The target is a MerR-like DNA binding protein from Pseudonocardia: MNDEPRLVPTSVLARVLGLSDRTIQRYRQLGVLKPDVVSPGGHARWNVEKVRQKLRELAEQGRDEA

The starting antibody Fv, numbered sequentially along each chain (prefixed H: and L:, with target residues unprefixed): VH: QVQLQESGPGLVKPSETLSLTCTVSGGSISSELDLWGWIRQPPGKGLEWIGSINSLRNAFYNPSLKSRVTISVDTSKNQFSLKMNSMTAADTAVYYCAREGLIIELEGLKIYYPPFDYWGQGTLVTVSS VL: QSALTQPPSVSGAPGQRVAISCTGSSALISDDNDVHWYQQLPRTAPKLLIYGSDQRPSGVPDRFSGSQSGTSASLVITGLQPEDEADYFCQSEPDGEIREVFGTGTKVTVL

Co-folded model of the target and the binder:
Amino acid sequence: MNDEPRLVPTSVLARVLGLSDRTIQRYRQLGVLKPDVVSPGGHARWNVEKVRQKLRELAEQGRDEA
Amino acid sequence: QVQLQESGPGLVKPSETLSLTCTVSGGSISSELDLWGWIRQPPGKGLEWIGSINSLRNAFYNPSLKSRVTISVDTSKNQFSLKMNSMTAADTAVYYCAREGLIIELEGLKIYYPPFDYWGQGTLVTVSS
Amino acid sequence: QSALTQPPSVSGAPGQRVAISCTGSSALISDDNDVHWYQQLPRTAPKLLIYGSDQRPSGVPDRFSGSQSGTSASLVITGLQPEDEADYFCQSEPDGEIREVFGTGTKVTVL
Repeated sequence: MNDEPRLVPTSVLARVLGLSDRTIQRYRQLGVLKPDVVSPGGHARWNVEKVRQKLRELAEQGRDEA
Repeated sequence: QVQLQESGPGLVKPSETLSLTCTVSGGSISSELDLWGWIRQPPGKGLEWIGSINSLRNAFYNPSLKSRVTISVDTSKNQFSLKMNSMTAADTAVYYCAREGLIIELEGLKIYYPPFDYWGQGTLVTVSS
Repeated sequence: QSALTQPPSVSGAPGQRVAISCTGSSALISDDNDVHWYQQLPRTAPKLLIYGSDQRPSGVPDRFSGSQSGTSASLVITGLQPEDEADYFCQSEPDGEIREVFGTGTKVTVL
């Protein structure tokens, strides 16, 4: 049985989603994304599919316009 | 149609605190896609970003002003507010509120929600003894 | 270092082409961040004119165009009209933080 890790470092998240570290940090600063785990040393760990789903929801969300 | 309107006093004494409120109508302040910003413009001068806040209450400030600025949001009133302490004559300006958009990236696709696309009409704040 | 620099003024006759530059450090203007432009008519609030370096919002005439290359961005007005006489500001977000920086502003005069 071949399971992928459910939590990955930020660098892996960025690579899989086609994002830069800058973009991930911006989303984290805004509170749009939150790591699933943060170690005592401050190392973030992420569920890739959870992040992908969140970003898709925001991309599909309408904006209030005139 | 989204509309923004600044309200608050037009005259503030030196050393006192400015309080302004921006009321949003025709749209919701609760979207995670938006930030809500304060920008000022001294008479005859350029634009200076003061700070922005989102519906999650994460606030971001111009480093040069951060020590004396607080921005807050009240989603139940569809409003956001600016407090600026220790006002001086150099703070005399027109104060604008504005909606700021977010850029969403996923797998090489960028979706732009336009920045500062709606502005209030502005309110002149004069600091005078 | 953290300034977006624009010429203080440019001018042109009706029908002519004018260009406004916006230059900054690589933290302010690069392939990874976009430049936006605002028009401010006398005694009015600024209005978004160009976003994402080259996108026009609905209602902005196609005689306004934007471009970006290296550490520089440009707003071009073709077919200059008297109503284009205004102040124009560029804006970007520095790399590494959530902060908005406006350019020094350019007054466009129609001769």

All structures and binding changes here are computational predictions, not measurements.

The first variant combines H:N54W, H:L102V, H:E105I and L:E93Q, and its predicted affinity for the target decreases. In the starting design, H:Asn54 and H:Leu102 contact Leu30, H:Glu105 hydrogen-bonds to Thr23 and Tyr27, and L:Glu93 forms a salt bridge with Arg26. The variant has no reliable pose, so lost polar contacts are only a possible cause.

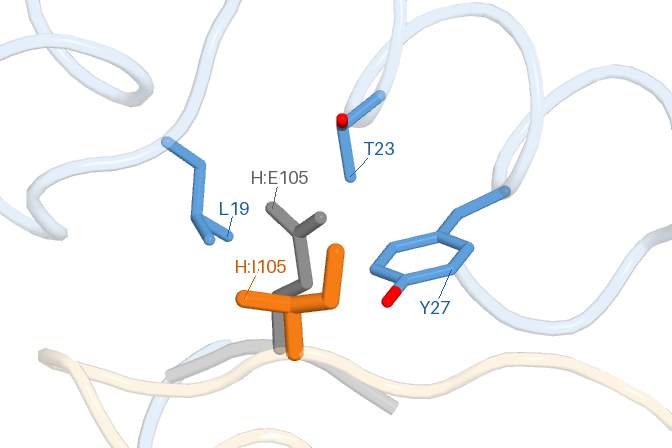
H:E105I beside Leu19, Thr23 and Tyr27, with the old side chain gray, the new one orange and target residues blue. Each close-up shows one of several predicted models, with close polar atoms joined by dashes; a bond that most other predictions lack is treated as absent in the text.

With H:I111L and L:G96D, modelled binding appears diminished. H:Ile111 rests against Ala59, while L:Gly96 grazes Arg22 and Gln29. Replacing glycine could restrict the light-chain loop, but the new contacts are too uncertain to tell.

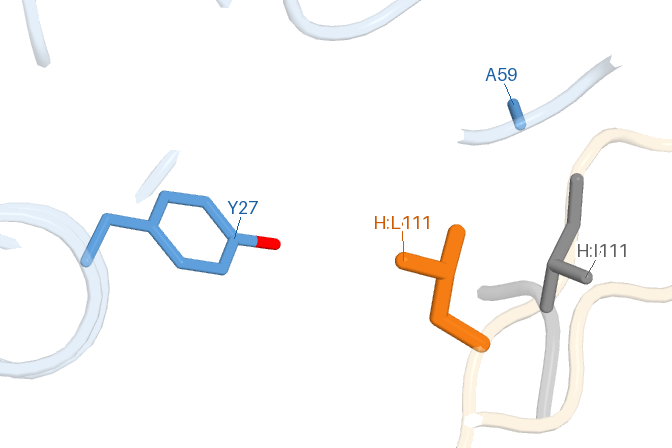
H:I111L near Tyr27 and Ala59, with the variant laid onto the earlier pose.

The interaction made by the H:D34L, H:N58L, H:Y113D and L:P94Y variant gains predicted strength, and this becomes the working design. The pose shifts. Whereas H:Tyr113 contacted Leu58, Ala59 and Arg63, H:Asp113 in CDR-H3 forms a salt bridge with Arg22. H:Leu34 trades a salt bridge with Arg63 for packing against Glu65, H:Leu58 replaces a hydrogen bond to Leu30 with packing, and L:Tyr94 remains peripheral. Elsewhere, H:Ile111 reaches Leu19 and Thr23, and H:Arg99 no longer sits near the like charge of Arg63. Better charge matching plausibly contributes, though no edit is isolated.

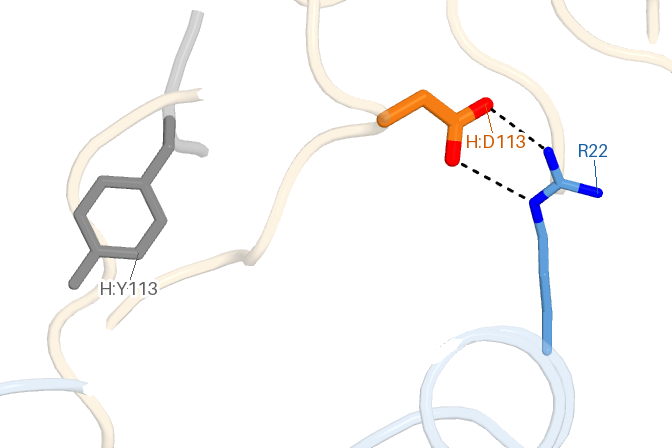
H:Y113D beside Arg22, with the old binder laid onto the new pose.

The combination of H:L56P, H:L58S, H:F60I and L:D95E is computed to be affinity-reducing. The three original CDR-H2 side chains cover Leu30 and Gly31, and L:Asp95 pairs with Arg22. No dependable pose emerges, but the replacements may thin that hydrophobic cover.

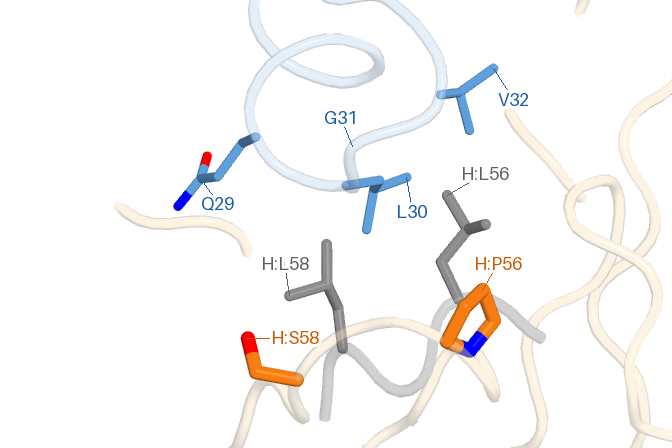
H:L56P and H:L58S near Gln29, Leu30, Gly31 and Val32.

L:D95L with L:I98V is a predicted loss for binding. L:Leu95 still lies against Arg22 but cannot form the salt bridge, and the shorter L:Val98 only skims Arg26 and Leu30, where isoleucine packed. A new salt bridge between L:Glu100 and Arg26 apparently does not compensate.

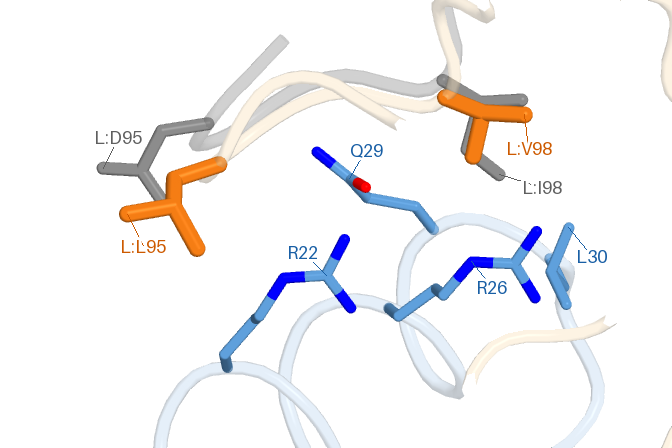
L:I98V and L:D95L with Arg22, Arg26, Gln29 and Leu30.

The H:L33Q and L:D95Q variant's predicted affinity is roughly maintained, and the working design stays. H:Gln33 gives up leucine's packing against Tyr27, Val32 and Leu58, and L:Gln95 loses the Arg22 salt bridge. The contacts do not explain this tolerance, which suggests that neither interaction is indispensable.

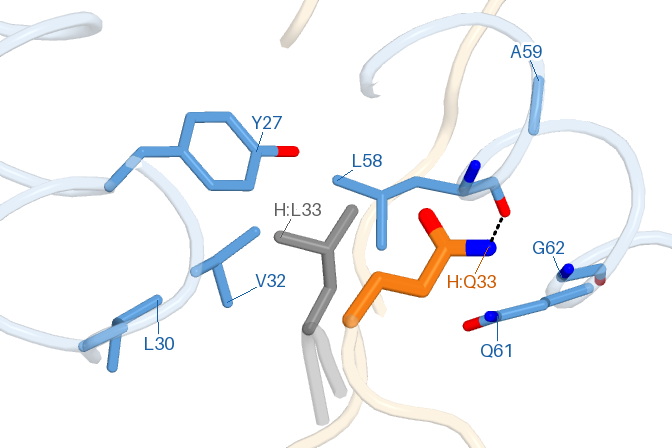
H:L33Q near Tyr27, Val32, Leu58, Gln61 and Gly62.

In the presence of H:L34A, H:L56I, H:D113E and L:I98V, computed binding appears greatly diminished. These positions contact Glu65, Gly31, Arg22 and the Arg26/Leu30 surface, respectively. The variant cannot be placed with confidence. Two shortened side chains may lose packing, and the longer glutamate may fit Arg22 poorly despite keeping the charge.

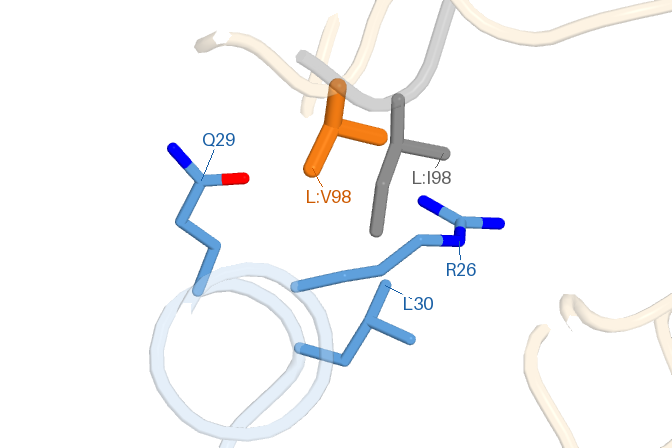
L:I98V beside Arg26, Gln29 and Leu30.

With H:I111W, H:P114E, L:N33A and L:G96Q, the modelled interaction loses strength against the working design. Beforehand, H:Ile111 sits against Leu19 and Thr23, H:Pro114 meets Arg26, and the L:Gly96 backbone hydrogen-bonds to Gln29. Tryptophan may be too bulky, and replacing proline and glycine may reshape the loops, but no trustworthy pose confirms either idea.

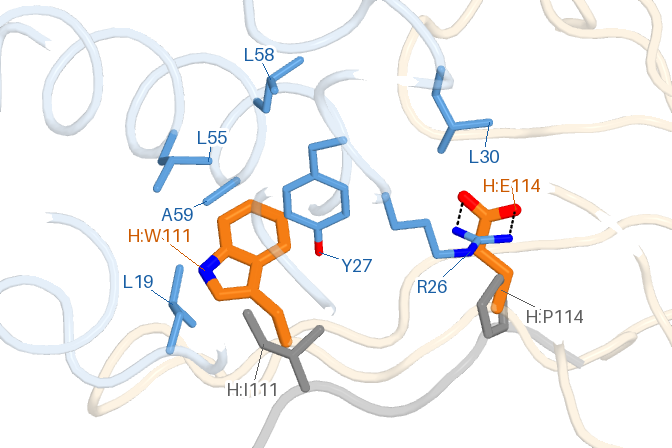
H:I111W and H:P114E near Leu19, Arg26, Tyr27 and Leu55.

The H:R99T, L:Y94F and L:D95V variant is classed as affinity-reducing in the prediction. It removes the charges behind two salt bridges, H:Arg99 to Glu65 and L:Asp95 to Arg22. Their combined loss is a plausible cause, although the resulting geometry is uncertain.

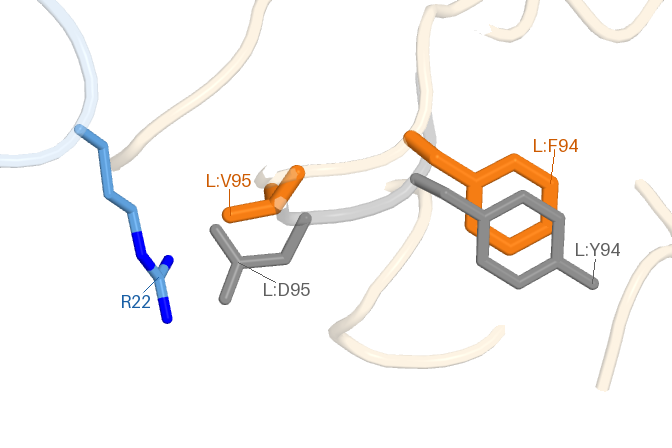
L:D95V and L:Y94F beside Arg22.

Together, H:L56G, H:I103V, L:E93L and L:Y94D are a large predicted loss for binding. H:Ile103 and L:Tyr94 make little contact, but H:Leu56 covers Gly31 and L:Glu93 pairs with both Arg22 and Arg26. The pose is unresolved. Stripping the cover from Gly31 and putting leucine beside two arginines could both be costly.

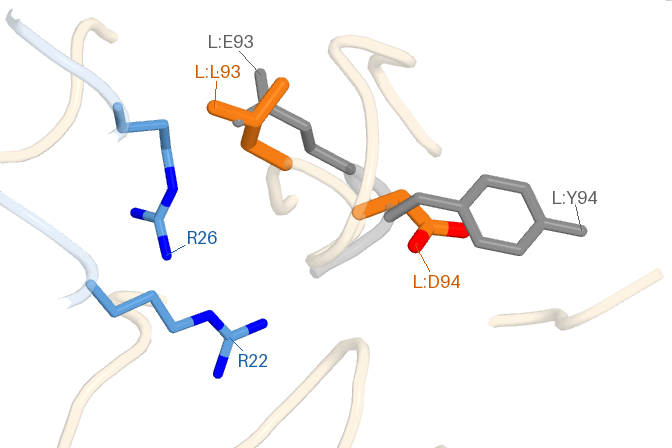
L:E93L and L:Y94D beside Arg22 and Arg26.

The H:E32Q, H:L33Y, L:N33D and L:D95W variant's expected affinity decreases sharply. It loses the acids that pair with Lys54 and Arg22, adds one at the edge of Arg22, and introduces large rings at H:33 and L:95. Without a credible pose, crowding and disrupted charge pairing remain conjectures.

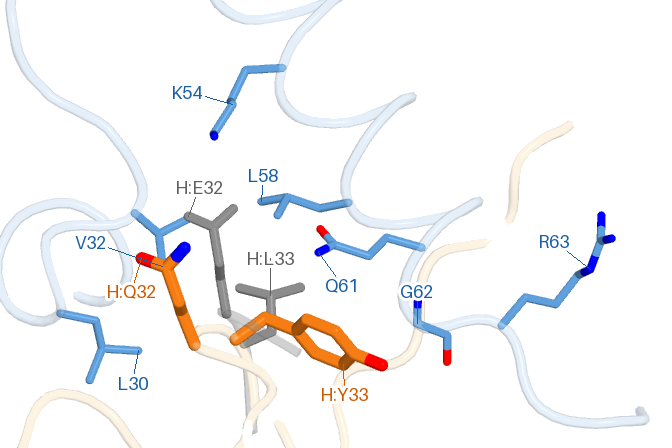
H:L33Y and H:E32Q near Val32, Lys54, Leu58 and Gln61.

With H:L56T, H:R99P and H:I111L, predicted binding appears much weaker. The original residues contact Gly31, Glu65 and the Leu19/Thr23 patch, respectively. Proline removes the Glu65 salt bridge and may distort the base of CDR-H3, though the variant's placement is too doubtful to assign blame.

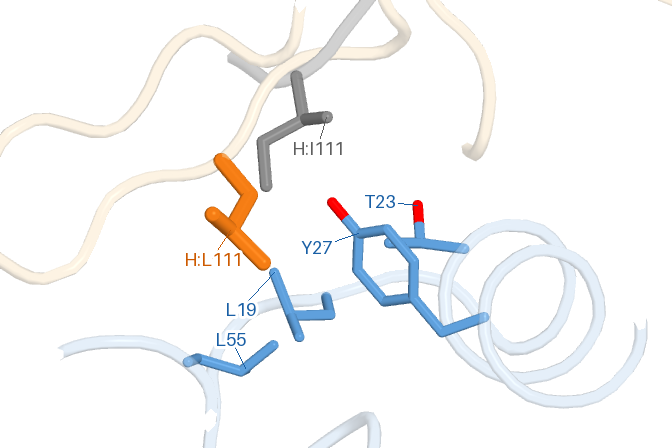
H:I111L among Leu19, Thr23, Tyr27 and Leu55.

The modelled interaction of the H:S55G and H:G101R variant gains greatly in strength, and both edits enter the working design. H:55 has no stable target contact before or after, while H:Arg101 reaches Ala66, which glycine did not. H:Ser31 gains a hydrogen bond to Glu65, H:Leu33 meets Gln61, and H:Leu102 meets Leu30. Against this, H:Leu35 leaves Leu30 and H:Glu100 loses its salt bridge with Arg26. The benefit may come from this wider resettling, since the arginine forms no salt bridge with the target.

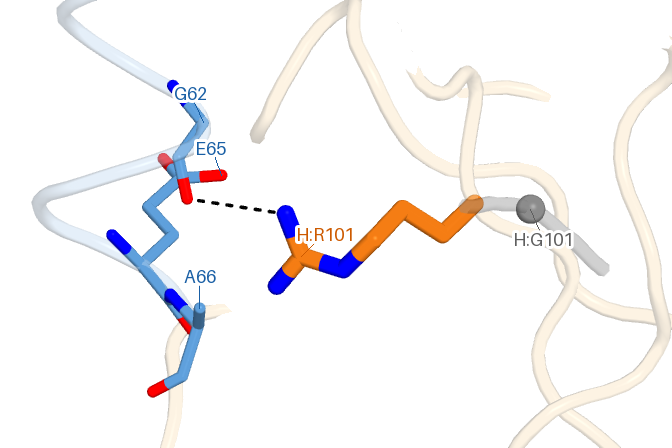
H:G101R beside Gly62, Glu65 and Ala66.

The set of H:E105Q, H:I111L and L:E93S is computed to be affinity-enhancing and is carried forward. H:105 stays off the target, and H:Leu111 keeps isoleucine's contacts with Leu19, Thr23, Tyr27 and Leu55. L:Ser93 replaces two salt bridges with a hydrogen bond to Arg26. H:Leu58 loosens from Leu30, but H:Leu109 now meets Leu19, the H:Tyr112 backbone bonds to Tyr27, and L:Asp32 lies against Arg22. A better fit among these neighbours may outweigh the lost charge pairing.

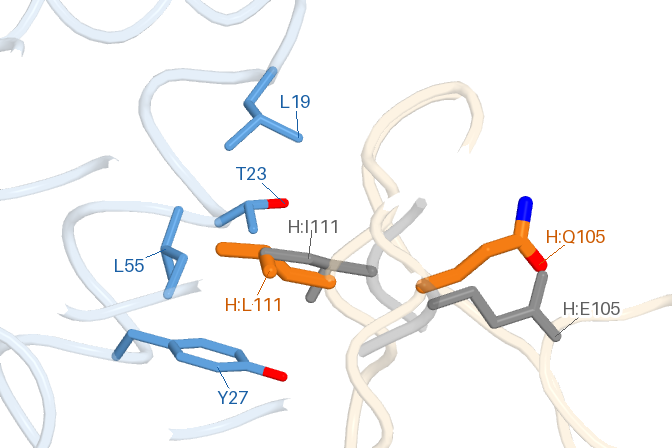
H:I111L and H:E105Q with Leu19, Thr23, Tyr27 and Leu55.

Combining H:S31N, H:N54T, L:S93A and L:I98M is a loss for predicted binding. H:Asn31 preserves the bonds to Gln61 and Glu65, and L:Met98 still covers Leu30. However, H:Thr54 loses the hydrogen bond to the Leu30 backbone, and L:Ala93 exchanges the Arg26 bond for a backbone bond to Arg22. H:Leu56 also leaves Gly31 and L:Gly96 releases Gln29, suggesting a looser hold on the end of this helix.

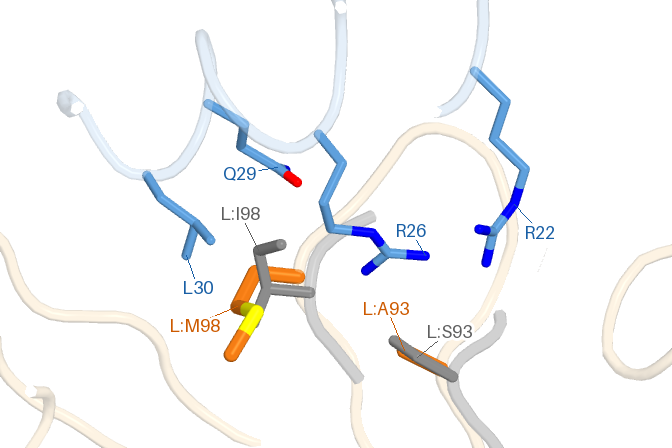
L:I98M and L:S93A with Arg22, Arg26, Gln29 and Leu30.

The H:L58N and H:I104V variant's computed affinity decreases. H:58 goes from marginal contact to no stable contact, while H:Val104 keeps Tyr27 and Ala59 but no longer reaches the target's Leu58. Reduced hydrophobic contact at either position could account for the result.

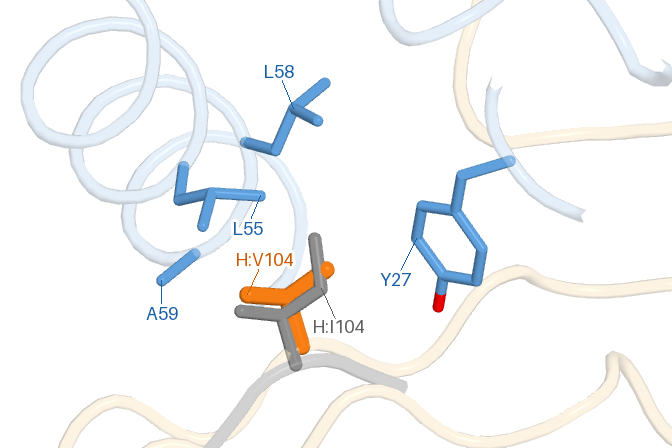
H:I104V among Tyr27, Leu55, Leu58 and Ala59.

In the presence of H:I104V, L:S30G and L:D95I, modelled binding appears diminished. Here H:Val104 retains all of isoleucine's partners, so valine does not always lose Leu58. L:30 remains away from the target. L:Ile95 touches Arg22 without a salt bridge, and L:Tyr94 loses its backbone bond to Arg26, so some of the cost may lie in CDR-L3.

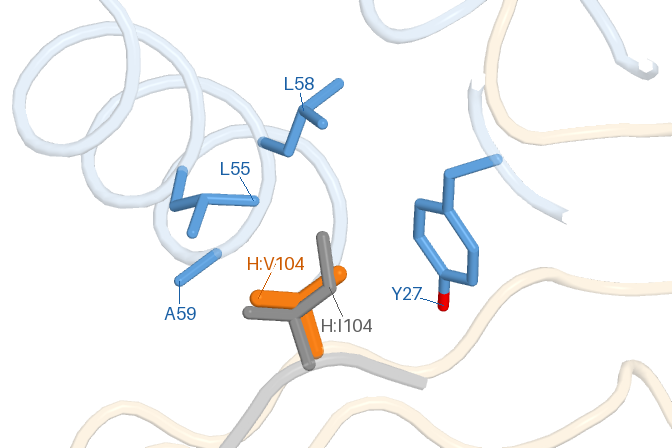
H:I104V beside Tyr27, Leu55, Leu58 and Ala59.

The best design carries H:D34L, H:S55G, H:N58L, H:G101R, H:E105Q, H:I111L, H:Y113D, L:E93S and L:P94Y. It has a confidently modelled interface and is predicted to bind far better than the start: VH: QVQLQESGPGLVKPSETLSLTCTVSGGSISSELLLWGWIRQPPGKGLEWIGSINGLRLAFYNPSLKSRVTISVDTSKNQFSLKMNSMTAADTAVYYCARERLIIQLEGLKLYDPPFDYWGQGTLVTVSS VL: QSALTQPPSVSGAPGQRVAISCTGSSALISDDNDVHWYQQLPRTAPKLLIYGSDQRPSGVPDRFSGSQSGTSASLVITGLQPEDEADYFCQSSYDGEIREVFGTGTKVTVL

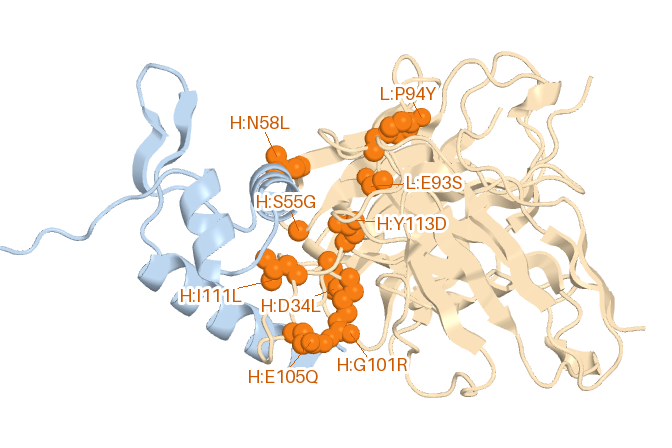
The final complex, with the target pale blue, the binder pale orange and side chains that differ from the start as orange spheres.

The predictions favor aliphatic CDR-H3 side chains on the target's hydrophobic surface. H:Leu102, H:Ile104, H:Leu106, H:Leu109 and H:Leu111 together cover Leu17, Leu19, Tyr27, Leu30, Leu55, Leu58 and Ala59. Arg22 and Arg26 favor short acidic or polar partners, supplied by H:Asp113, L:Asp95 and L:Ser93. Around Leu30 and Gly31, the preferred arrangement combines a hydrogen bond from H:Asn54 with packing from H:Leu56, H:Phe60 and L:Ile98. Toward the target's C terminus, it uses an acid at H:32 for Lys54, a hydrogen-bonding residue at H:31, and the long H:Arg101, which is tested only alongside H:Gly55.

The predictions argue against hydrophobic residues at L:93 or L:95, valine at L:98 or H:104, and replacing H:Asn54, H:Leu56, H:Arg99 or L:Gly96. Each of these cautions rests on combined edits, so the cost of any single change remains uncertain.